# Designing a minibinder for a single-strand DNA-binding protein

The target is a single-strand DNA-binding protein from Streptosporangiaceae.

Target sequence: MDRNEVVLVGRLSAVPEQRSMPSGDTLTTWKVIVKRRPGPGRSRRPCDIVPCVTFDPEVADALAAIEARTMIEMTGSLRSRIFGPNGAKVWRYEVEAKTVAPVEPSLSEPSPEPTEPAEPSAPRSVSDLAGVA

Starting binder sequence: GEEFKEFIKKFGREFLEKMEKGEEISNDEILYMFYIMGEYGLNDSEIMIYYYEFERKGKSSPEKRQYYQEKLKELIEKFFKENQ

The two are predicted to dock like this:
Amino acid sequence: MDRNEVVLVGRLSAVPEQRSMPSGDTLTTWKVIVKRRPGPGRSRRPCDIVPCVTFDPEVADALAAIEARTMIEMTGSLRSRIFGPNGAKVWRYEVEAKTVAPVEPSLSEPSPEPTEPAEPSAPRSVSDLAGVA
Amino acid sequence: GEEFKEFIKKFGREFLEKMEKGEEISNDEILYMFYIMGEYGLNDSEIMIYYYEFERKGKSSPEKRQYYQEKLKELIEKFFKENQ
Repeated sequence: MDRNEVVLVGRLSAVPEQRSMPSGDTLTTWKVIVKRRPGPGRSRRPCDIVPCVTFDPEVADALAAIEARTMIEMTGSLRSRIFGPNGAKVWRYEVEAKTVAPVEPSLSEPSPEPTEPAEPSAPRSVSDLAGVA
Repeated sequence: GEEFKEFIKKFGREFLEKMEKGEEISNDEILYMFYIMGEYGLNDSEIMIYYYEFERKGKSSPEKRQYYQEKLKELIEKFFKENQ
């Protein structure tokens, strides 16, 4: 039995965009920001921005009740398509959501700005840099 | 960026030629053209609606396929006018 399941816990990037389609269905799109786990040898990119989509009105309604930048948990399926002629191919990946809900406050994230602007201009003196060696 | 605008010109011209000759245009060709037009061509967020609708429902009958082919033709012609 084939299985295609994705679970994301992350921050809703912006207000989801909703558009009516000719069929009468509604296309809802958003992005989820997922911070990467700290660890040696991992990518230097601090987060992944995951494009998400739904055509399910229940999921769209759940998203409409969630403010931007709220922590959410969502489930869905990874959709992939590689298309186009050789030399001009496009790879498209997105998550088609099945469930979306806000995350409880007890799972709060660290502050997005842990470093204070307490960095005075380091170049006060060249001798200071040499002494630090 | 600019590389994909050249692809739009090349494959858009091929698309228009196939339509004039009555040649078969594959579902993947239609999807590809909507996608690159929407991402790199006209800066019109509504084009991606046609991409999703075609993928989901537009290839289900010859009449629906023809509707989306005509829409894509309109977009390609608009692109050529704006990107002389």

All structures and binding outcomes here are computed by a model rather than measured.

## Trial 1: Tyr32 to Arg, Ile49 to Ala, Tyr51 to Phe

Problem. The binder's Tyr32 (helix 2) lies against target Phe83, Gly84, Pro85, Ala88 and Val90, hydrogen-bonding to Ala88's backbone. In helix 3, Ile49 touches target Arg19 and Met21, and Tyr51 target Phe83 and Arg92. Would the binder hold the target more or less tightly after these replacements?

Solution. Less tightly, the model predicts, so the starting design remains the incumbent, the best so far. No reliable pose emerges. Putting a charge on a largely nonpolar patch and shortening Ile49 are both plausible causes.

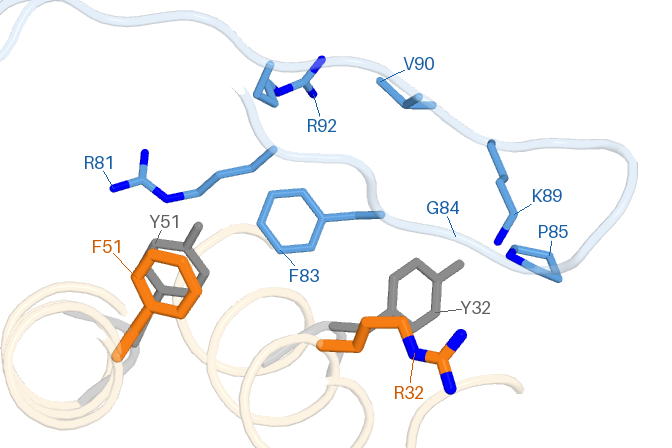
Tyr32 to Arg and Tyr51 to Phe near target Phe83, Val90 and Arg92, with old side chains gray, new ones orange and target residues blue. Dashes in these pictures mark polar contacts in a single prediction; the text follows the consensus of the predictions, so the two can differ.

## Trial 2: Tyr32 to Trp, Ser45 to Lys, Glu46 to Asp

Problem. Tyr32 covers the target's Phe83–Val90 segment. In helix 3, Ser45 hydrogen-bonds to target Arg19 and Glu46 forms a salt bridge with it. Does this variant gain or lose affinity?

Solution. It gains predicted affinity and becomes the incumbent. Trp32 keeps tyrosine's contacts, Asp46 keeps the bridge, and Lys45 grazes target Glu17, though helix 1 loses some packing. The larger ring may cover its patch better, but no replacement is tested alone.

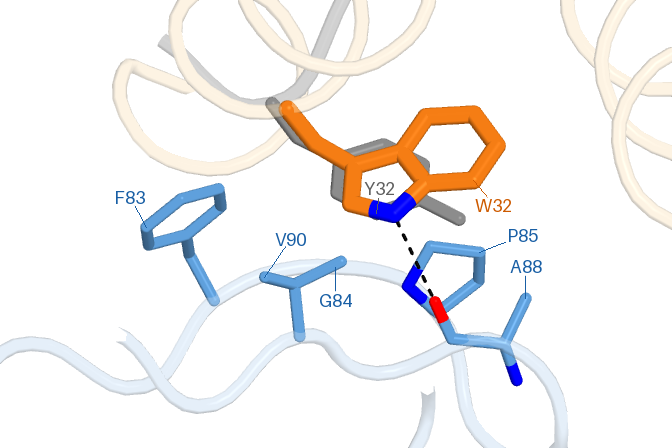
Tyr32 to Trp beside target Phe83, Pro85, Ala88 and Val90.

## Trial 3: Phe4 to Met, Ile36 to Thr, Ile49 to Ala

Problem. Phe4 (helix 1) touches target Val132, Ile36 (helix 2) grazes target Val90, and Ile49 rests on target Arg19 and Met21. True or false: these replacements strengthen binding.

Solution. False; predicted binding is far weaker, with no dependable pose. Alanine at 49 features in a second loss, suggesting that isoleucine's nonpolar bulk matters.

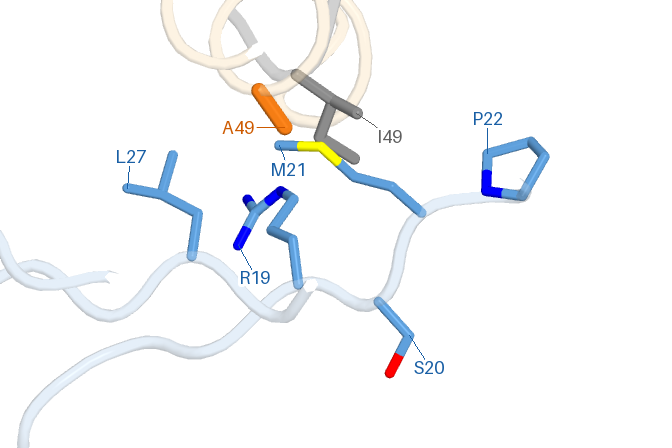
Ile49 to Ala near target Arg19, Met21 and Pro22.

## Trial 4: Asp28 to Asn, Asn43 to Lys, Glu53 to Asp

Problem. Asp28 (helix 2) touches target Phe83 and hydrogen-bonds to Gly84's backbone. Loop residue Asn43 has no steady partner. Glu53 (helix 3) lies along target Met21–Ser23, hydrogen-bonding to Ser23 near the like-charged Asp25. Better or worse after these replacements?

Solution. Better, by prediction, giving a new incumbent. Asn28 and Asp53 retain the old contacts, Lys43 makes none, and the binder's Tyr50 and Tyr67 now reach target Pro22. The shorter Asp53 may let that loop settle closer.

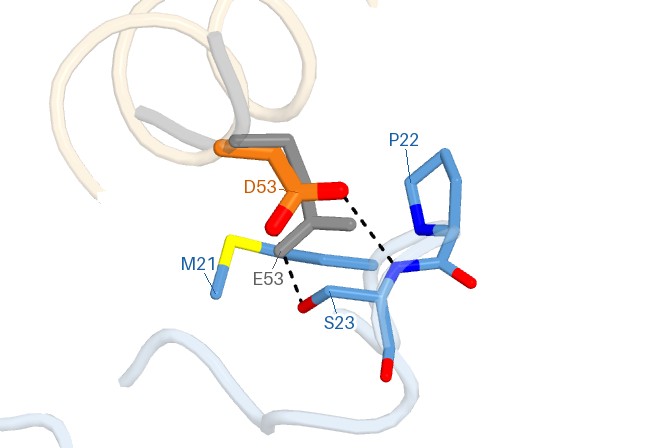
Glu53 to Asp beside target Met21, Pro22 and Ser23.

## Trial 5: Phe7 to Val, Lys45 to Ala, Asp46 to Leu, Tyr51 to Glu

Problem. Phe7 (helix 1) touches target Ala88. Lys45 and Asp46 form salt bridges with target Glu17 and Arg19, while Tyr51 meets target Phe83 and Arg92. Is affinity gained or lost?

Solution. Much is lost in the prediction, and the pose is uncertain. Removing two salt bridges while replacing a packed ring with an acid probably costs too much.

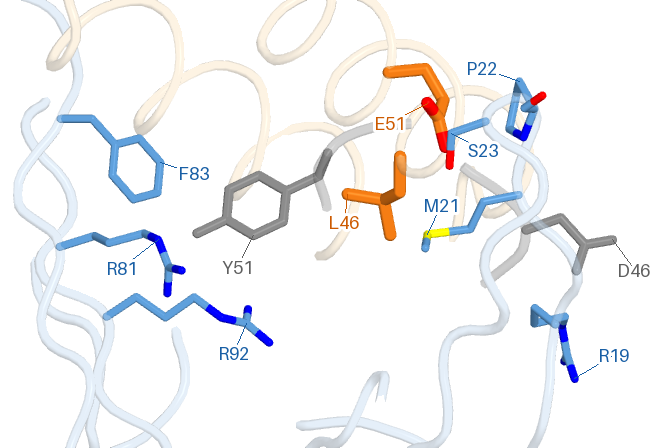
Tyr51 to Glu and Asp46 to Leu, overlaid on the incumbent's pose near target Arg19, Phe83 and Arg92.

## Trial 6: Tyr35 to Leu, Glu39 to Lys, Ile49 to Asn

Problem. In helix 2, Tyr35 sits against target Phe83, Val90 and Arg92, while Glu39 has no steady partner. Ile49 touches target Arg19 and Met21. True or false: this variant binds more tightly.

Solution. False; modelled binding falls sharply, without a trustworthy pose. Leucine lacks tyrosine's flat face and asparagine is polar, so two nonpolar contacts may suffer together.

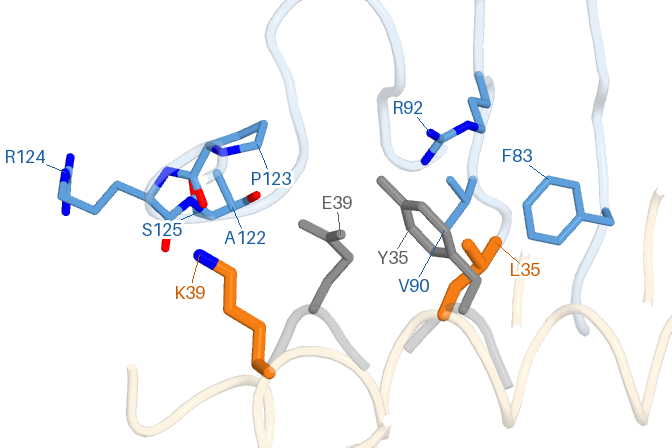
Tyr35 to Leu and Glu39 to Lys, overlaid on the incumbent's pose near target Phe83, Val90 and Arg92.

## Trial 7: Glu39 to Val, Tyr52 to Val, Glu55 to Gly

Problem. Glu39 lacks a steady partner. In helix 3, Tyr52 contacts target Leu27, Val53, Phe55 and Glu94 and hydrogen-bonds to Arg92 and Glu94; Glu55 pairs with target Arg81. Would this variant bind better or worse?

Solution. Far worse, going by the prediction; the model cannot place the binder reliably. Valine cannot supply tyrosine's reach or hydrogen bonds, and glycine forfeits a salt bridge and may loosen the helix.

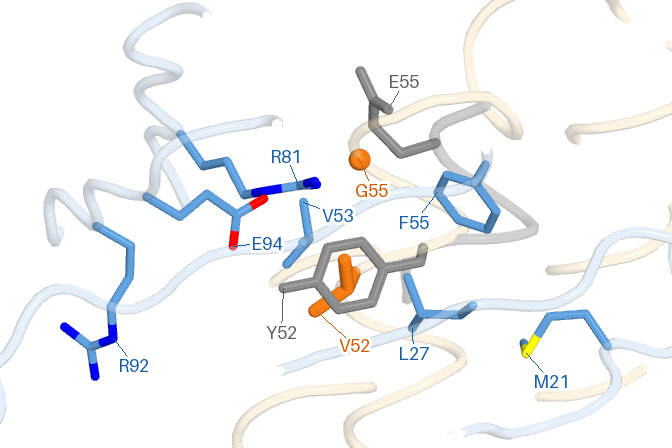
Tyr52 to Val and Glu55 to Gly near target Leu27, Phe55, Arg81 and Glu94.

## Trial 8: Leu31 to Phe, Tyr40 to Phe, Lys45 to Ile, Met48 to Leu

Problem. In helix 2, Leu31 touches target Phe83 and Tyr40 has no steady contact. Lys45 pairs with target Glu17, and Met48 (helix 3) grazes target Arg92. Does affinity rise or fall?

Solution. Predicted affinity falls steeply, leaving no credible pose. Isoleucine cannot form the salt bridge, and a ring at 31 may crowd target Phe83.

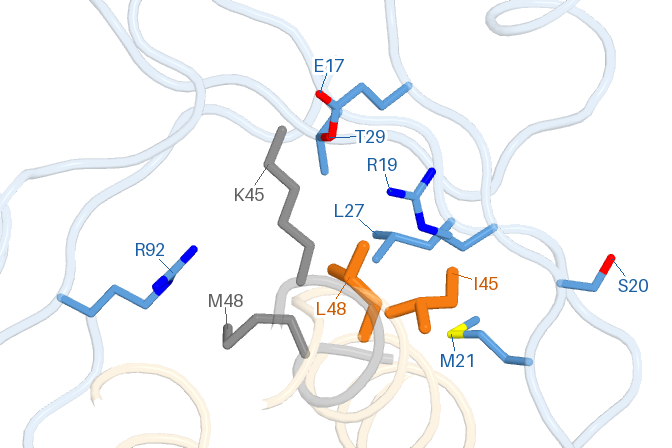
Lys45 to Ile and Met48 to Leu, overlaid on the incumbent's pose near target Glu17, Arg19 and Arg92.

## Trial 9: Phe4 to Met, Leu31 to Ala, Tyr68 to Phe

Problem. Phe4 now has no steady partner, Leu31 touches target Phe83, and Tyr68 (helix 4) brushes target Pro22. True or false: these replacements strengthen binding.

Solution. True, predicted binding improves, and this becomes the incumbent. Ala31 still touches target Phe83; Met4 and Phe68 make no steady contacts. The binder's Asn28 trades target Phe83 and Gly84 for a hydrogen bond to Arg81, perhaps because alanine leaves more room.

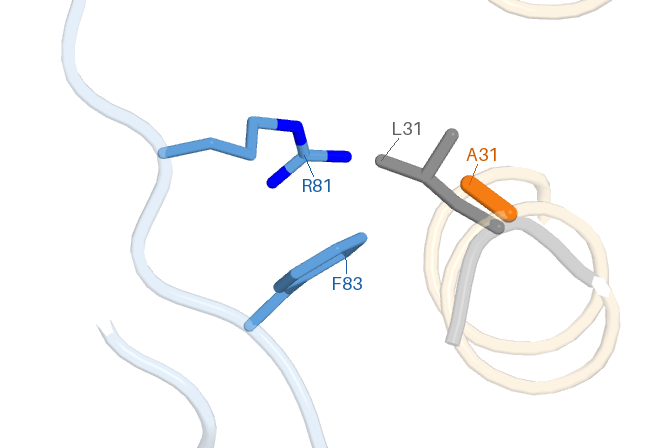
Leu31 to Ala beside target Arg81 and Phe83.

## Trial 10: Phe11 to Leu, Lys45 to Gln, Lys57 to Phe

Problem. Phe11 (helix 1) rests on target Pro85. Lys45 and Lys57 (helix 3) pair with target Glu17 and Asp25. Would the binder fare better or worse?

Solution. Much worse, the model suggests, and no convincing pose remains. Losing two positive charges that face target acids is a likely reason.

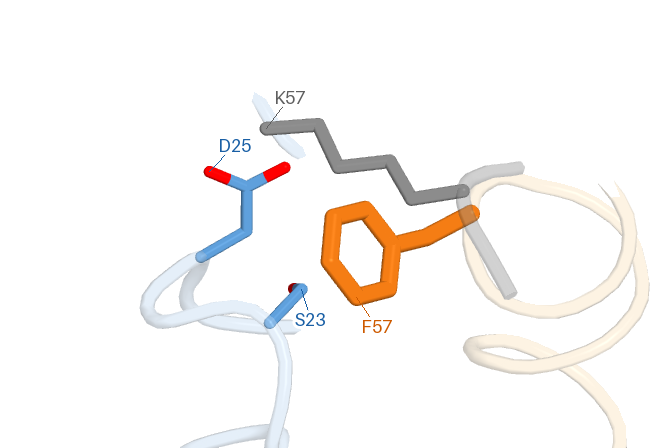
Lys57 to Phe near target Ser23 and Asp25.

## Trial 11: Ala31 to Tyr, Tyr52 to Trp, Arg56 to Tyr

Problem. Ala31 touches target Phe83, and Tyr52 reaches target Leu27, Val53, Phe55, Arg92 and Glu94. Arg56 (helix 3) pairs with target Asp25 and leans on Phe55. Does the variant gain or lose affinity?

Solution. It loses heavily in the prediction, with its placement unresolved. Three bulky rings may overfill the interface, while Tyr52's hydroxyl and Arg56's charge disappear.

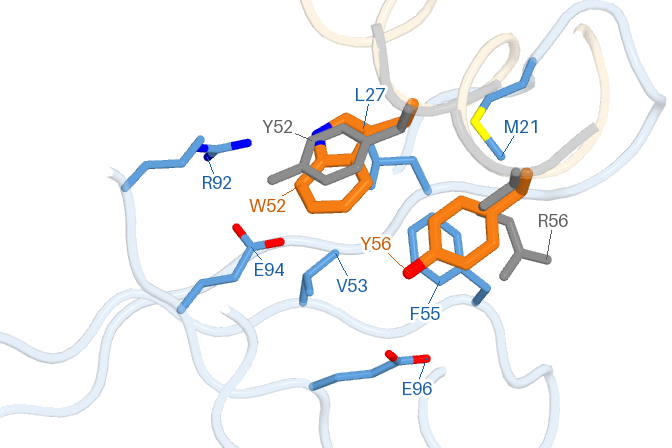
Tyr52 to Trp and Arg56 to Tyr, overlaid on the incumbent's pose near target Leu27, Phe55 and Glu94.

## Trial 12: Phe7 to Ile, Phe11 to Tyr, Ile36 to Thr, Gly38 to Ala

Problem. Phe7 touches target Gly87 and Ala88, Phe11 target Pro85, and Ile36 just reaches target Val90. Gly38 (helix 2) has no steady contact. True or false: binding strengthens.

Solution. True, according to the model, so the incumbent changes. Ile7 keeps target Ala88, Tyr11 keeps Pro85, and Thr36 still grazes Val90. Trp32 loses its packing on target Ala88, and Lys45 nears the like-charged target Arg19. These contacts do not explain the gain; Ala38 may steady its helix. With Met4 and Thr36 both tolerated, Ile49 to Ala looks like the main problem in trial 3.

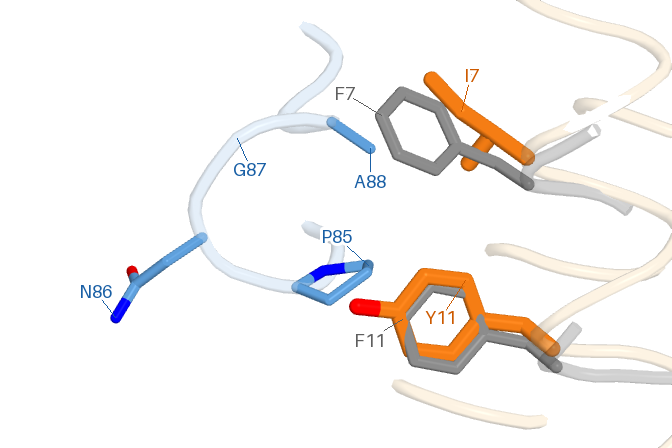
Phe7 to Ile and Phe11 to Tyr beside target Pro85, Gly87 and Ala88.

## Trial 13: Arg56 to Leu, Lys57 to Trp, Tyr67 to Phe

Problem. Arg56 and Lys57 both pair with target Asp25, and Arg56 also touches target Phe55. Tyr67 (helix 4) meets target Pro22. Better or worse after these replacements?

Solution. Far worse, as modelled. Leu56 keeps target Phe55, Trp57 finds Pro22 and Ser23, and Phe67 keeps Pro22. Both bridges to target Asp25 vanish, as does Lys45's to Glu17. Nonpolar packing apparently cannot compensate.

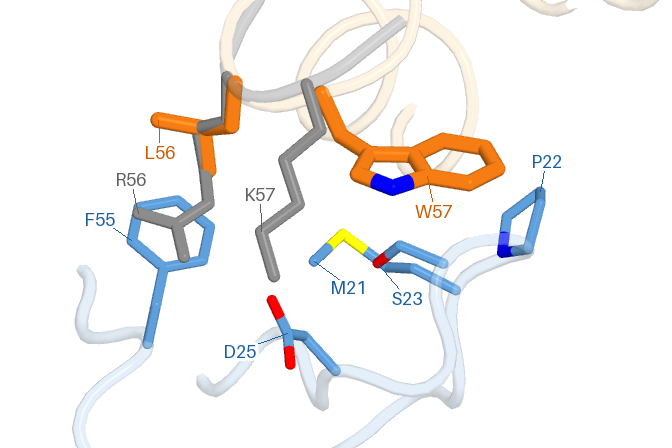
Arg56 to Leu and Lys57 to Trp near target Pro22, Asp25 and Phe55.

## Trial 14: Ala31 to Gly, Tyr40 to Phe, Asp53 to Gly, Lys57 to Arg

Problem. Ala31 touches target Phe83, and Tyr40 brushes target Ser127. Asp53 lines target Met21–Ser23, hydrogen-bonding to Ser23, while Lys57 pairs with target Asp25. Is affinity gained or lost?

Solution. Predicted affinity drops. Arg57 preserves the bridge, but Phe40 loses contact, and Gly31 and Gly53 only skim target Phe83 and Met21. Asn28 returns to its earlier partners. Lost hydrogen bonds to target Ser23 and more flexible helices probably contribute.

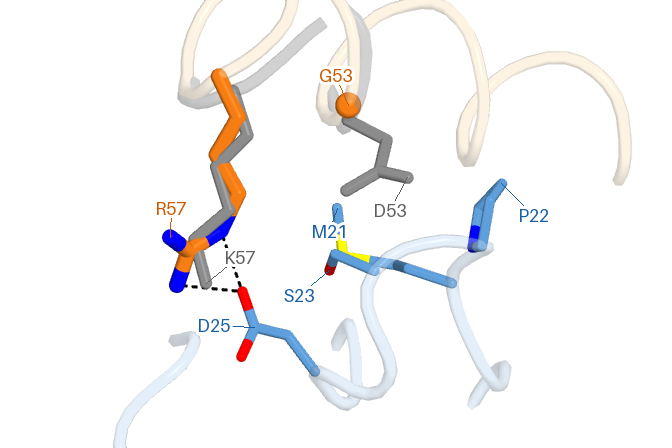
Asp53 to Gly and Lys57 to Arg near target Met21, Ser23 and Asp25.

## Trial 15: Tyr11 to Phe, Ile49 to Tyr, Tyr51 to Leu, Tyr52 to Asn

Problem. Tyr11 touches target Pro85, Ile49 target Arg19, Met21 and Pro22, and Tyr51 target Phe83. Tyr52 packs and hydrogen-bonds between target Leu27 and Glu94. True or false: these replacements improve binding.

Solution. False; expected binding is far weaker, and no pose is dependable. Phe11 served in earlier incumbents, so the likelier cause is helix 3, where two rings are removed and another may crowd position 49.

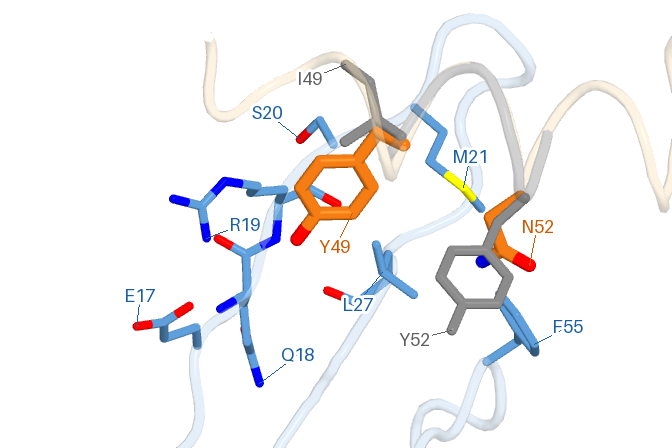
Tyr52 to Asn and Ile49 to Tyr, overlaid on the incumbent's pose near target Arg19, Met21, Leu27 and Phe55.

## Trial 16: Tyr11 to Lys, Trp32 to His, Met48 to Ala, Glu55 to Arg

Problem. Tyr11 and Trp32 lie against the target's Phe83–Val90 segment. Met48 grazes target Leu27 and Arg92, and Glu55 pairs with target Arg81. Would this variant bind better or worse than the incumbent?

Solution. Far worse in the prediction, and the binder shifts. His32 hydrogen-bonds to the backbone of target Ile82, while Lys11, Ala48 and Arg55 lack steady contacts. The smaller ring probably covers too little, and Arg55 may repel target Arg81.

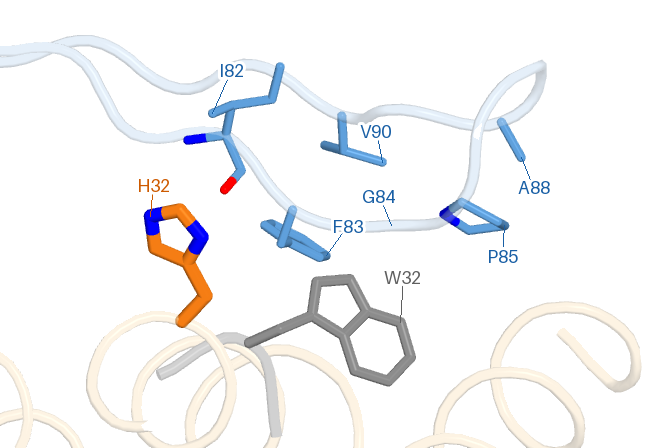
Trp32 to His near target Ile82, Phe83, Pro85 and Val90.

## What this target wants from a binder

The best design is that of trial 12, which also carries the replacements from trials 2, 4 and 9. It is predicted to bind far better than the start, with a confidently modelled interface.

Final binder sequence: GEEMKEIIKKYGREFLEKMEKGEEISNNEIAWMFYTMAEYGLKDKDIMIYYYDFERKGKSSPEKRQYFQEKLKELIEKFFKENQ

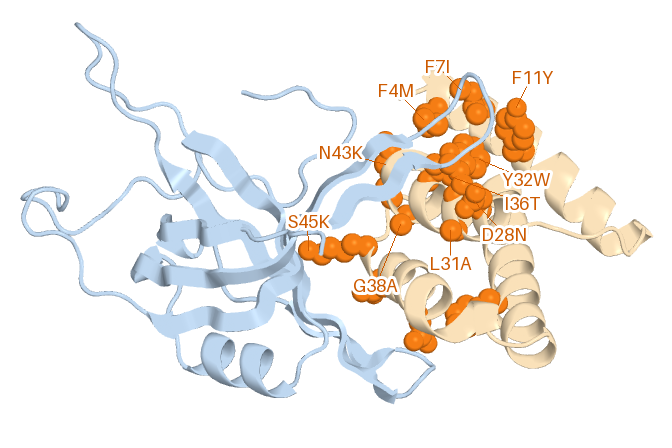
The final complex, with the target pale blue, the binder pale orange and side chains that differ from the start as orange spheres.

Because replacements came in groups, preferences at single positions are inferences. Around target Phe83–Val90, the predictions favor aromatic rings at binder positions 32, 35 and 51, a small alanine at 31, and Ile7 and Tyr11 against the loop. In helix 3, they favor isoleucine at 49 against target Met21, and tyrosine at 52, which combines packing with hydrogen bonds to target Arg92 and Glu94.

They also favor matched polar partners: Lys45 for target Glu17, Asp46 for Arg19, Asp53 for Ser23, Glu55 and Asn28 for Arg81, and Arg56 and Lys57 for Asp25. They argue against trading these charges for nonpolar groups, replacing Ile49 or Tyr52, putting a ring at 31, or introducing glycine into the contacting helices.